# Design review: a nanobody against a Rhodobacterales LuxR family regulator

The target was a LuxR family transcriptional regulator from Rhodobacterales, possibly a single domain of the full protein.

Target sequence: MAGQAEIQNKLAALMALAPMGFAMALHVRFTTPTFLFQTYDRKWLDVYTKRGYVMSDPAVHWGFENRGVRTWTELAYMDTAGVFKAAAEHNLNYGLICALGNDTSPSFCACACDKREFTQEETDEIMGHLNDIHALTDNLQSLSPETAAALKEMSVLYTHPSDS

The site combined helices near both ends of the target chain with strands, loops and a further helix.

Starting nanobody: QVQLVESVGGLVQPGDSLRLSCAASGPDFSIYNMAWFRQVPGKEREFVSHINALGRTKYADSVEGRFTISRDSAKRTVYLQMNTLAPEDTAAYYCAASRAGLYFATEEEDFDSWGQGTLVTVSS

Here is the predicted structure of the unmutated complex.
């Protein structure tokens, strides 16, 4: 049964594999994900948003167009805006983009690490967690109202400090 | 609005341990980011520790290795285990919460809800 705790546990397992965080876009319709989970440092998320990097991020572009896995190193030749260089200033030194699903409802996840490239075992585990979360969230009507509300709240991104 | 209540602090000796707890009332505890800050009178509040909804933790350099933050969703409680206490740890300790989001937040301005504070005194 797909509940909030099961989904949160798989997100937590992914956090253990990607110590500098991840950004997971689930069930993307056109350019809009149904859920967007972002666990990066807030300072990096603020820079990313302010500079509009979503429009020029090679990992995001690859995740929209492809399925499978690529390292950020393999995609660096496409990085004309310097997104990966900027990420490295925030200790996001290595990363993956993982993508799966069909063309009408794809999901993808960018994962970051500070110390080294991800191993094949880590990559396989990350893909497994993405696949499980993708499947658990594939049918919104099968989620309880409480679970759907919690996922929506967790996917809300605060891009600025509170003014109040 | 979430309400936060810290446990009673205490007077301890250098080298002692103390565990603080912070009870949260209100819905949605499982998706809140929780933190501890501390304040010496006359100084600004400083970050001590953070735990997000997924259990990812972060510590100020001054307490890393000595302090541990944890959470218990069933009890709607966050804990700060403080080991190897020293006189410089003397402060009012505040529990803080921010609404959902899975990113790290370590600045005072990132937190919406605060406890009343509890005094921890480590004798000199």
């Amino acid at each position: 049964m797909a509940g909030q705790a099961e989904i949160q546990n798989k997100l937590a397992a992914l956090m253990a594999l990607a110590p500098m965080g991840f950004a997971m876009a689930l069930h993307v319709r056109f350019t809009t994900p149904t859920f967007l989970f972002q666990t990066y440092d807030r300072k990096w998320l603020d820079v990313y948003t302010k500079r509009g990097y979503v429009m020029s991020d090679p990992a995001v572009h690859w995740g929209f167009e492809n399925r499978g896995v690529r390292t950020w190193t393999e995609l660096a030749y496409m990085d004309t805006a310097g997104v990966f260089k900027a990420a490295a200033e925030h200790n996001l030194n290595y990363g993956l983009i993982c993508a799966l699903g069909n063309d009408t409802s794809p999901s993808f996840c960018a994962c970051a690490c500070d110390k080294r490239e991800f191993t094949q075992e880590e990559t396989d585990e990350i893909m497994g967690h993405l696949n499980d979360i993708h499947a658990l969230t594939d049918n919104l009507q099968s989620l309880s109202p409480e679970t759907a509300a919690a996922l929506k709240e967790m996917s809300v991104l605060y891009t600025h400090p509170s003014d109040s | 609005q979430v309400q936060l209540v810290e446990s009673v602090g205490g007077l301890v000796q250098p080298g002692d341990s103390l565990r603080l707890s912070c009870a949260a009332s209100g819905p949605d505890f499982s998706i809140y980011n929780m933190a501890w800050f501390r304040q010496v009178p006359g100084k600004e509040r400083e970050f001590v520790s953070h735990i997000n909804a997924l259990g990812r933790t972060k510590y100020a350099d001054s307490v890393e290795g000595r302090f541990t933050i944890s959470r218990d969703s069933a009890k709607r409680t966050v804990y700060l285990q403080m080991n190897t206490l020293a006189p410089e740890d003397t402060a009012a300790y505040y529990c803080a919460a921010s609404r959902a989001g899975l990113y790290f937040a370590t600045e005072e301005e990132d937190f919406d809800s605060w406890g009343q504070g509890t005094l921890v005194t480590v004798s000199s």

All structures and binding outcomes here were predicted computationally, and none was measured. Residues are numbered sequentially along each chain, without an antibody numbering scheme.

At the start, the binder's CDR1 reached target Gln4, Gln8, Glu153 and Met154. CDR2 lay against the target's N-terminal helix and extended to its Asp41, while CDR3 met the target stretch from Phe37 to Leu45 and the C-terminal region. Each trial mutated the incumbent, the best design so far, and was compared with it.

## Trial 1: Leu54 to Ala

Mutating Leu54 to Ala in CDR2 caused a large predicted loss. The leucine had rested against target Leu11, Ala12 and Met15, a nonpolar helix face, and the variant could not be placed reliably. A methyl group was probably too short to cover that patch.

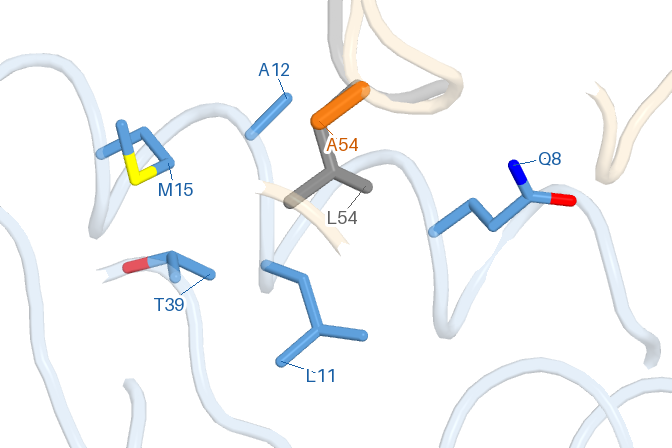
Binder Leu54 to Ala, overlaid on the earlier pose, with the old side chain gray, the new one orange, and target residues including Leu11, Ala12 and Met15 blue. Only one of the repeated predictions is pictured each time, with dashes for its possible hydrogen bonds; the discussion ignores those that don't recur across predictions.

## Trial 2: Arg99 to Ser

A large predicted loss followed Arg99 to Ser in CDR3. The arginine had formed a salt bridge with target Glu153, and no dependable binding arrangement emerged without it. Short, neutral serine could not supply a charge pair on which this design apparently relied.

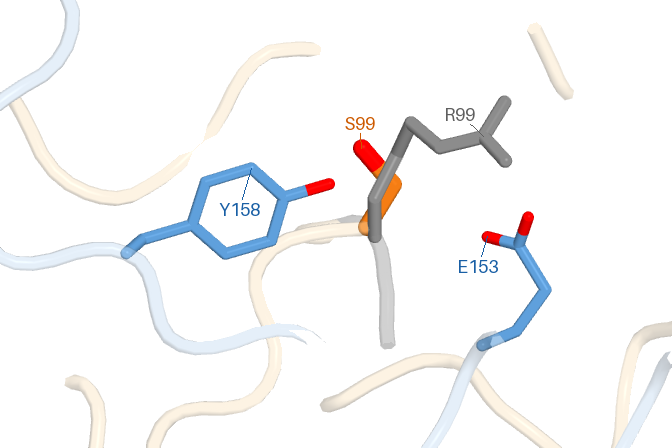
Binder Arg99 to Ser, overlaid on the earlier pose near target Glu153 and Tyr158.

## Trial 3: Phe104 to Gly

Phe104 to Gly in CDR3 brought a large predicted loss. The phenylalanine had only grazed target Tyr40 and Arg42, yet the variant's placement became uncertain. Such light contacts did not explain the result, though glycine may have loosened the loop by removing bulk and freeing the backbone.

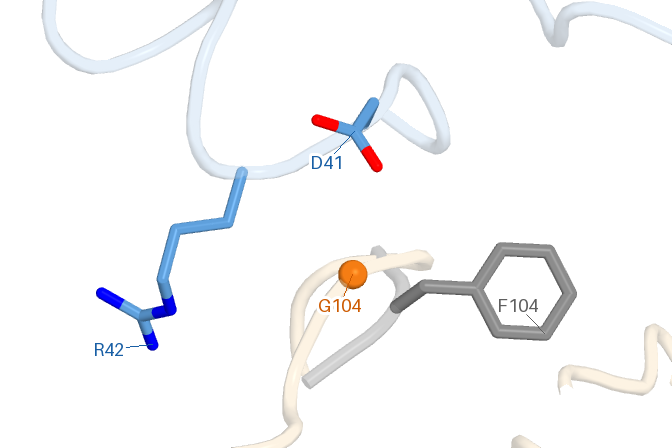
Binder Phe104 to Gly beside target Asp41 and Arg42.

## Trial 4: Phe104 to Trp

Predicted binding was essentially unchanged by Phe104 to Trp. Where phenylalanine had brushed target Tyr40 and Arg42, tryptophan leaned against target Asp41. The larger ring seemed to fit without adding much, and the starting design remained the incumbent.

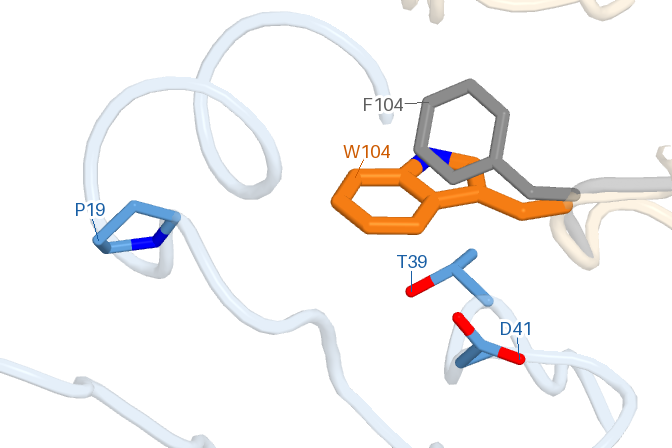
Binder Phe104 to Trp with target Pro19, Thr39 and Asp41.

## Trial 5: Arg56 to Lys

Arg56 to Lys in CDR2 produced neither a clear predicted gain nor a loss. Lysine kept the contact with target Met15 but gave up arginine's hydrogen bonds to the target backbone at Pro19 and Thr39. A long, positive side chain may have been sufficient here. The mutation was not kept.

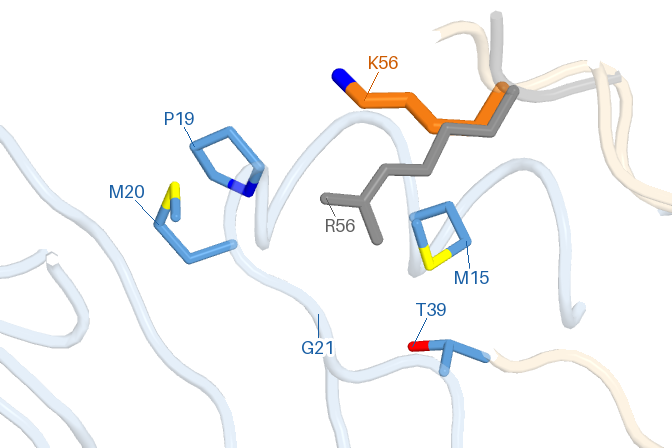
Binder Arg56 to Lys near target Met15, Pro19, Met20 and Thr39.

## Trial 6: Leu54 to Val

With Leu54 to Val came a predicted loss. Leucine's fit against target Leu11, Ala12 and Met15 gave way to an uncertain placement. Valine is nonpolar but shorter, so this result and the one for alanine suggested that the position needed reach as well as hydrophobicity.

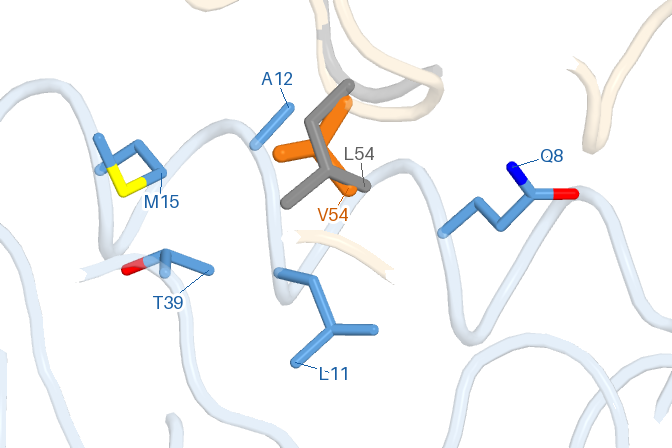
Binder Leu54 to Val facing target Leu11, Ala12 and Met15.

## Trial 7: Ala100 to Arg

Ala100 to Arg in CDR3 gave a predicted gain, and the variant became the incumbent. Alanine had skimmed target Glu153 and Val156, and arginine likewise only skimmed Glu153.

The new contacts appeared elsewhere. Binder Leu54 reached target Phe22, binder Arg56 formed a salt bridge with target Asp41, and the backbones of binder Gly101 and target Glu153 became hydrogen-bonded. The arginine may have acted indirectly, by adjusting how the loops sat on the site.

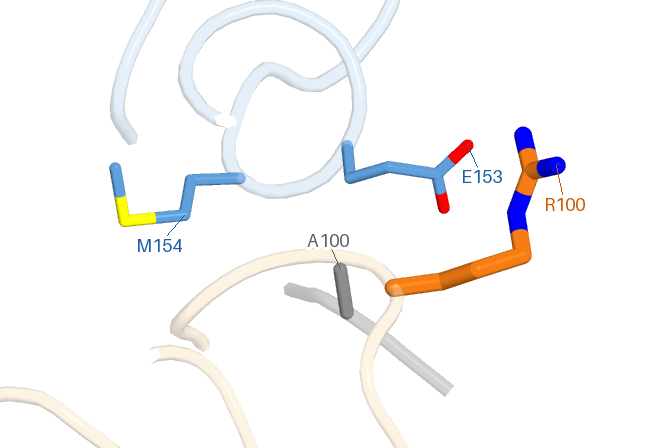
Binder Ala100 to Arg beside target Glu153 and Met154.

## Trial 8: Phe104 to Tyr

The result of Phe104 to Tyr was a predicted loss. In the new incumbent, phenylalanine lay against target Asp41 and shared main-chain hydrogen bonds with target Tyr40 and Arg42. Tyrosine retained only a faint contact with Arg42.

Binder Asp28 gained a hydrogen bond to target Gln4, but binder Leu54 left target Phe22 and binder Arg56 lost its salt bridge to target Asp41. Since tryptophan had been tolerated earlier, the hydroxyl seemed a likelier cause than size alone.

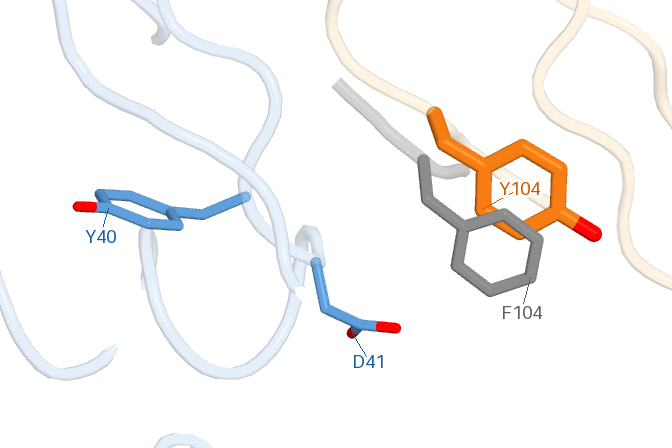
Binder Phe104 to Tyr next to target Tyr40 and Asp41.

## Trial 9: Gly101 to Glu

Changing Gly101 to Glu in CDR3 led to a large predicted loss. Glycine had bonded to target Glu153, backbone to backbone, whereas the variant had no trustworthy placement. A side chain may have crowded this close approach, with repulsion between the glutamates adding to the cost.

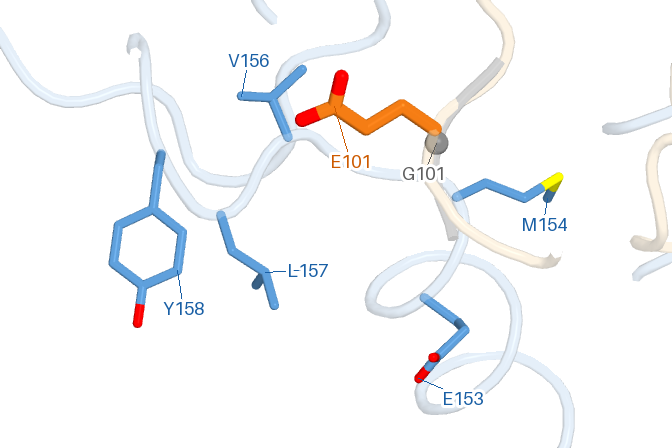
Binder Gly101 to Glu with target Glu153, Met154 and Val156.

## Trial 10: Tyr103 to Trp

Tyr103 to Trp in CDR3 incurred a large predicted loss. Tyrosine had nestled against target Arg42 and Leu45, its main chain hydrogen-bonded to that of target Gln38. The variant could not be positioned with confidence, perhaps because the wider indole did not fit the same space.

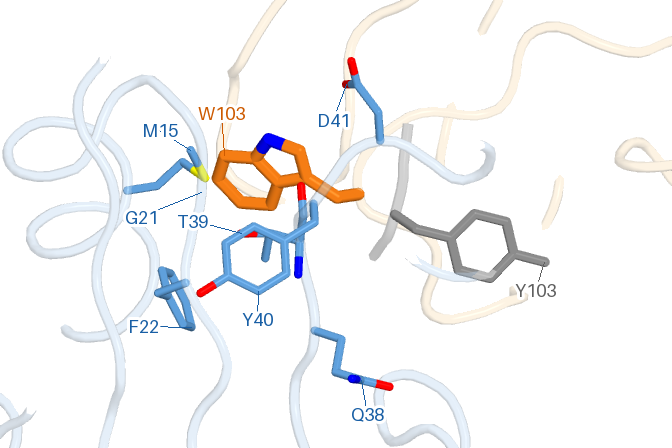
Binder Tyr103 to Trp, overlaid on the earlier pose near target Gln38, Thr39 and Tyr40.

## Trial 11: Tyr32 to Arg

A predicted gain came from Tyr32 to Arg in CDR1, which was carried forward alongside Arg100. Neither residue at position 32 touched the target consistently. Elsewhere, binder Arg100 settled against target Glu153 in a salt bridge and binder Glu109 paired with target Arg42, while binder Lys58 lost its bridge to target Asp41. The benefit was presumably indirect, by a route the contacts did not reveal.

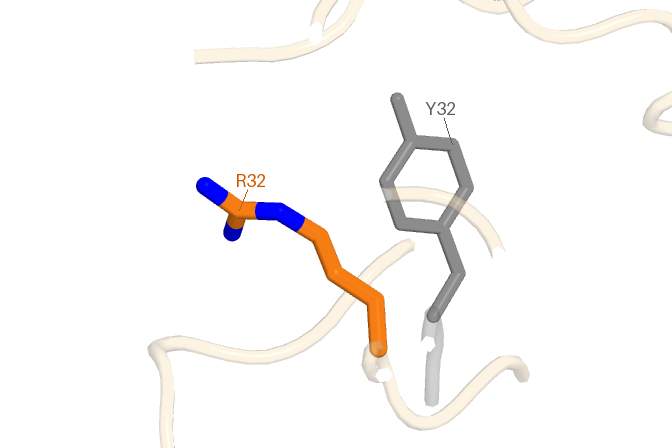
Binder Tyr32 to Arg, with no target residue near enough to be drawn.

## Trial 12: Gly101 to Tyr

For Gly101 to Tyr, the predicted loss was large. Glycine had held its main-chain hydrogen bond to target Glu153, but the variant yielded no reliable complex. Because tyrosine is neutral, charge alone could not account for the losses here, and crowding or reduced backbone freedom seemed more likely.

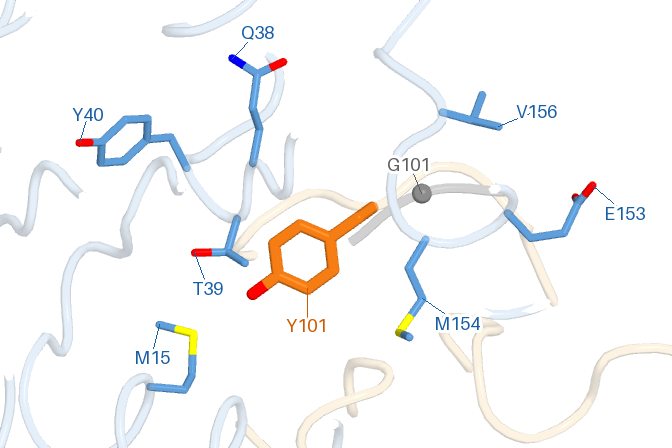
Binder Gly101 to Tyr, overlaid on the earlier pose among target Gln38, Thr39, Glu153 and Met154.

## Trial 13: Phe104 to Ile

Phe104 to Ile delivered a predicted gain and joined Arg32 and Arg100 in the incumbent. Isoleucine preserved the main-chain hydrogen bonds with target Tyr40 and Arg42 and the contact with target Asp41, while also fitting against Tyr40. Binder Arg56 gained hydrogen bonds to the target backbone at Pro19 and Met20, and binder Lys58 recovered its salt bridge with Asp41.

A compact, branched, nonpolar side chain may have suited this target loop better than the rings did, while giving support that glycine could not.

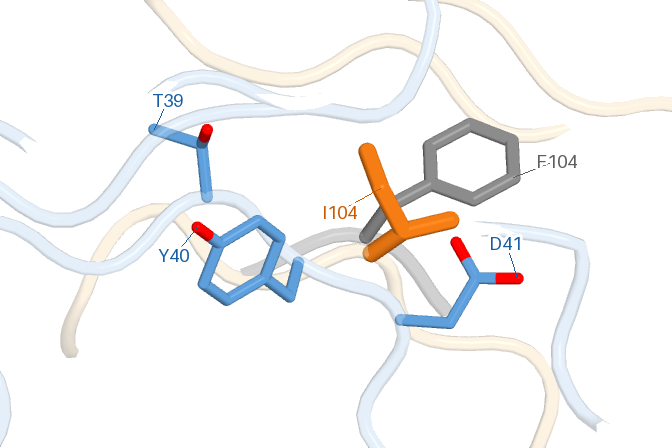
Binder Phe104 to Ile beside target Thr39, Tyr40 and Asp41.

## Trial 14: Lys58 to Asn

Lys58 to Asn in CDR2 registered a predicted loss. The salt bridge to target Asp41 disappeared, and the shorter, uncharged asparagine found no lasting contact. The charge pair probably contributed in this incumbent, although trial 11 had shown that a design could advance without it.

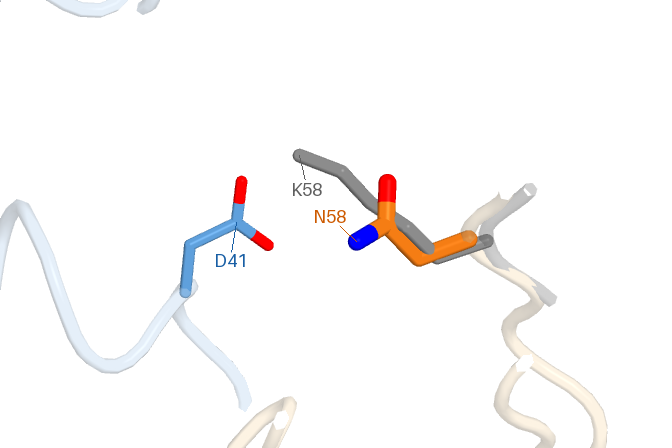
Binder Lys58 to Asn near target Asp41.

## Trial 15: Arg100 to Gln

The prediction held about level after Arg100 to Gln, so arginine stayed. In this incumbent it made only glancing contact with target Glu153, and glutamine similarly brushed target Glu153, Ser155 and Leu157. A positive charge at this position appeared unnecessary by this stage.

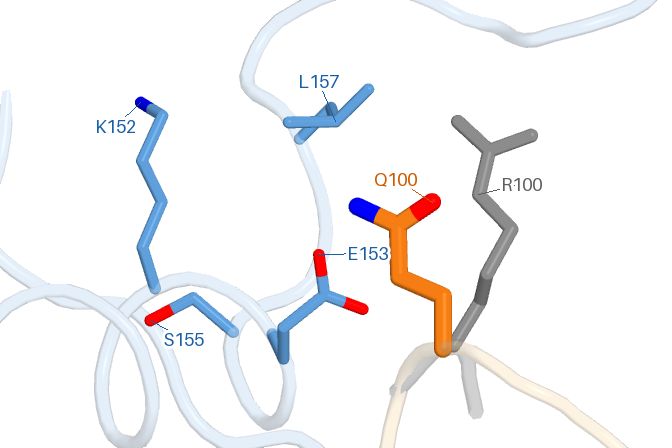
Binder Arg100 to Gln with target Lys152, Glu153, Ser155 and Leu157.

## Trial 16: Tyr103 to Phe

Tyr103 to Phe made no appreciable difference to predicted binding and was not adopted. Phenylalanine reproduced the main-chain bond to target Gln38 and the contacts with target Arg42 and Leu45. Together with the tryptophan result, this suggested that the ring's size mattered and the hydroxyl was dispensable.

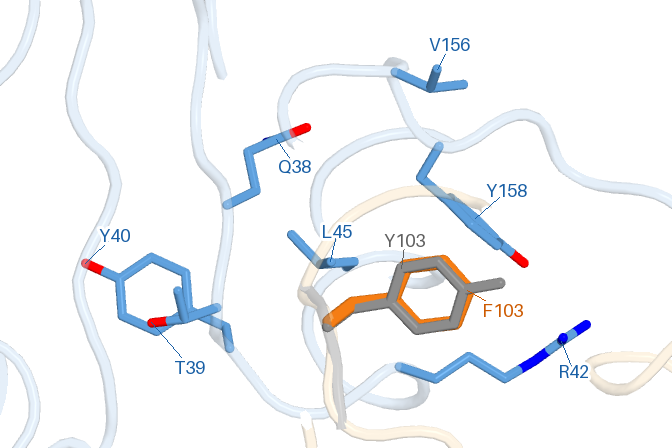
Binder Tyr103 to Phe among target Gln38, Arg42 and Leu45.

## Trial 17: Arg99 to Ser

Arg99 to Ser, repeated on the current incumbent, left predicted binding about the same and was not kept. Arginine now only grazed target Glu153, as did serine. In trial 2, the same mutation had removed a salt bridge and caused a large predicted loss. Contacts acquired since then, including binder Gly101's bond to Glu153, may have made the arginine expendable.

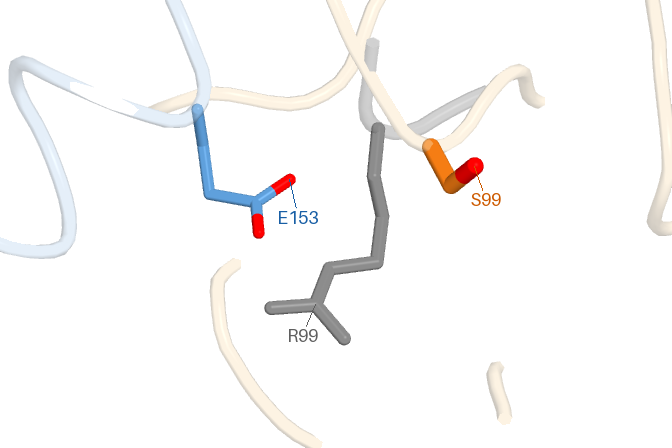
Binder Arg99 to Ser next to target Glu153.

## Trial 18: Gly101 to Met

Gly101 to Met resulted in a predicted loss. Methionine lightly touched target Glu153 and Met154, and the main-chain bond to Glu153 shifted from binder position 101 to Arg100. Binder Ile104 also lost its snug contact with target Tyr40. The loop seemed to accommodate this flexible side chain better than glutamate or tyrosine, but only by rearranging.

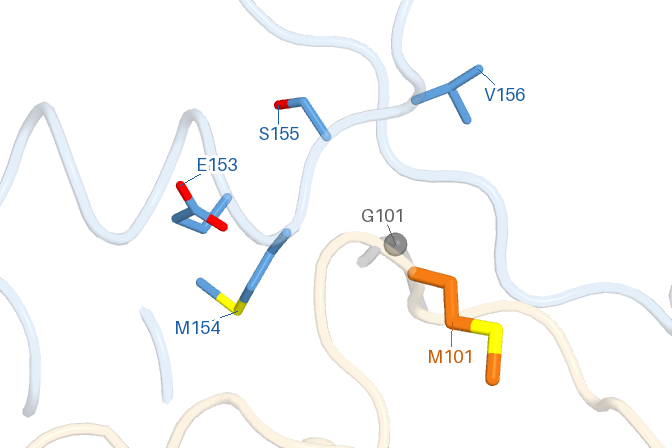
Binder Gly101 to Met near target Glu153, Met154, Ser155 and Val156.

## The resulting design

The best design overall came from trial 13 and carried Tyr32 to Arg, Ala100 to Arg and Phe104 to Ile. It showed a large predicted gain over the start, with a confidently modelled interface.

Final nanobody: QVQLVESVGGLVQPGDSLRLSCAASGPDFSIRNMAWFRQVPGKEREFVSHINALGRTKYADSVEGRFTISRDSAKRTVYLQMNTLAPEDTAAYYCAASRRGLYIATEEEDFDSWGQGTLVTVSS

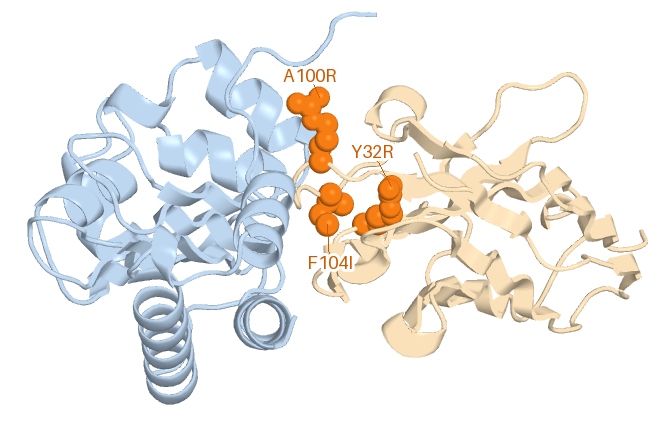
The whole final complex, with the target pale blue, the binder pale orange and the side chains that differ from the start as orange spheres.

## What this target wants from a binder

In CDR2, the predictions favored leucine at position 54, long enough to cover target Leu11, Ala12, Met15 and Phe22. They also favored long, positive side chains near target Asp41, with lysine at binder position 58 and arginine at 56, where lysine had served about as well in the starting design.

In CDR3, they favored residues compatible with close backbone pairing: glycine at 101 against target Glu153, tyrosine or phenylalanine at 103 against target Gln38, and isoleucine at 104 against target Tyr40 and Arg42. Arginines at binder positions 32 and 100 seemed to help indirectly, and glutamine could later replace the latter.

Several untested positions also carried the modelled interface. Binder Ser30 and Ala53 hydrogen-bonded to the target's N-terminal helix, binder Ile31 and Leu102 provided nonpolar contact around target Met154, and binder Asp110 paired with target Arg42.

The predictions disfavored shorter side chains at binder position 54, asparagine at 58, every replacement tried at 101, tryptophan at 103, and glycine or tyrosine at 104. They favored keeping binder Arg99 while it formed a salt bridge with target Glu153, and tolerated serine once that bridge had gone.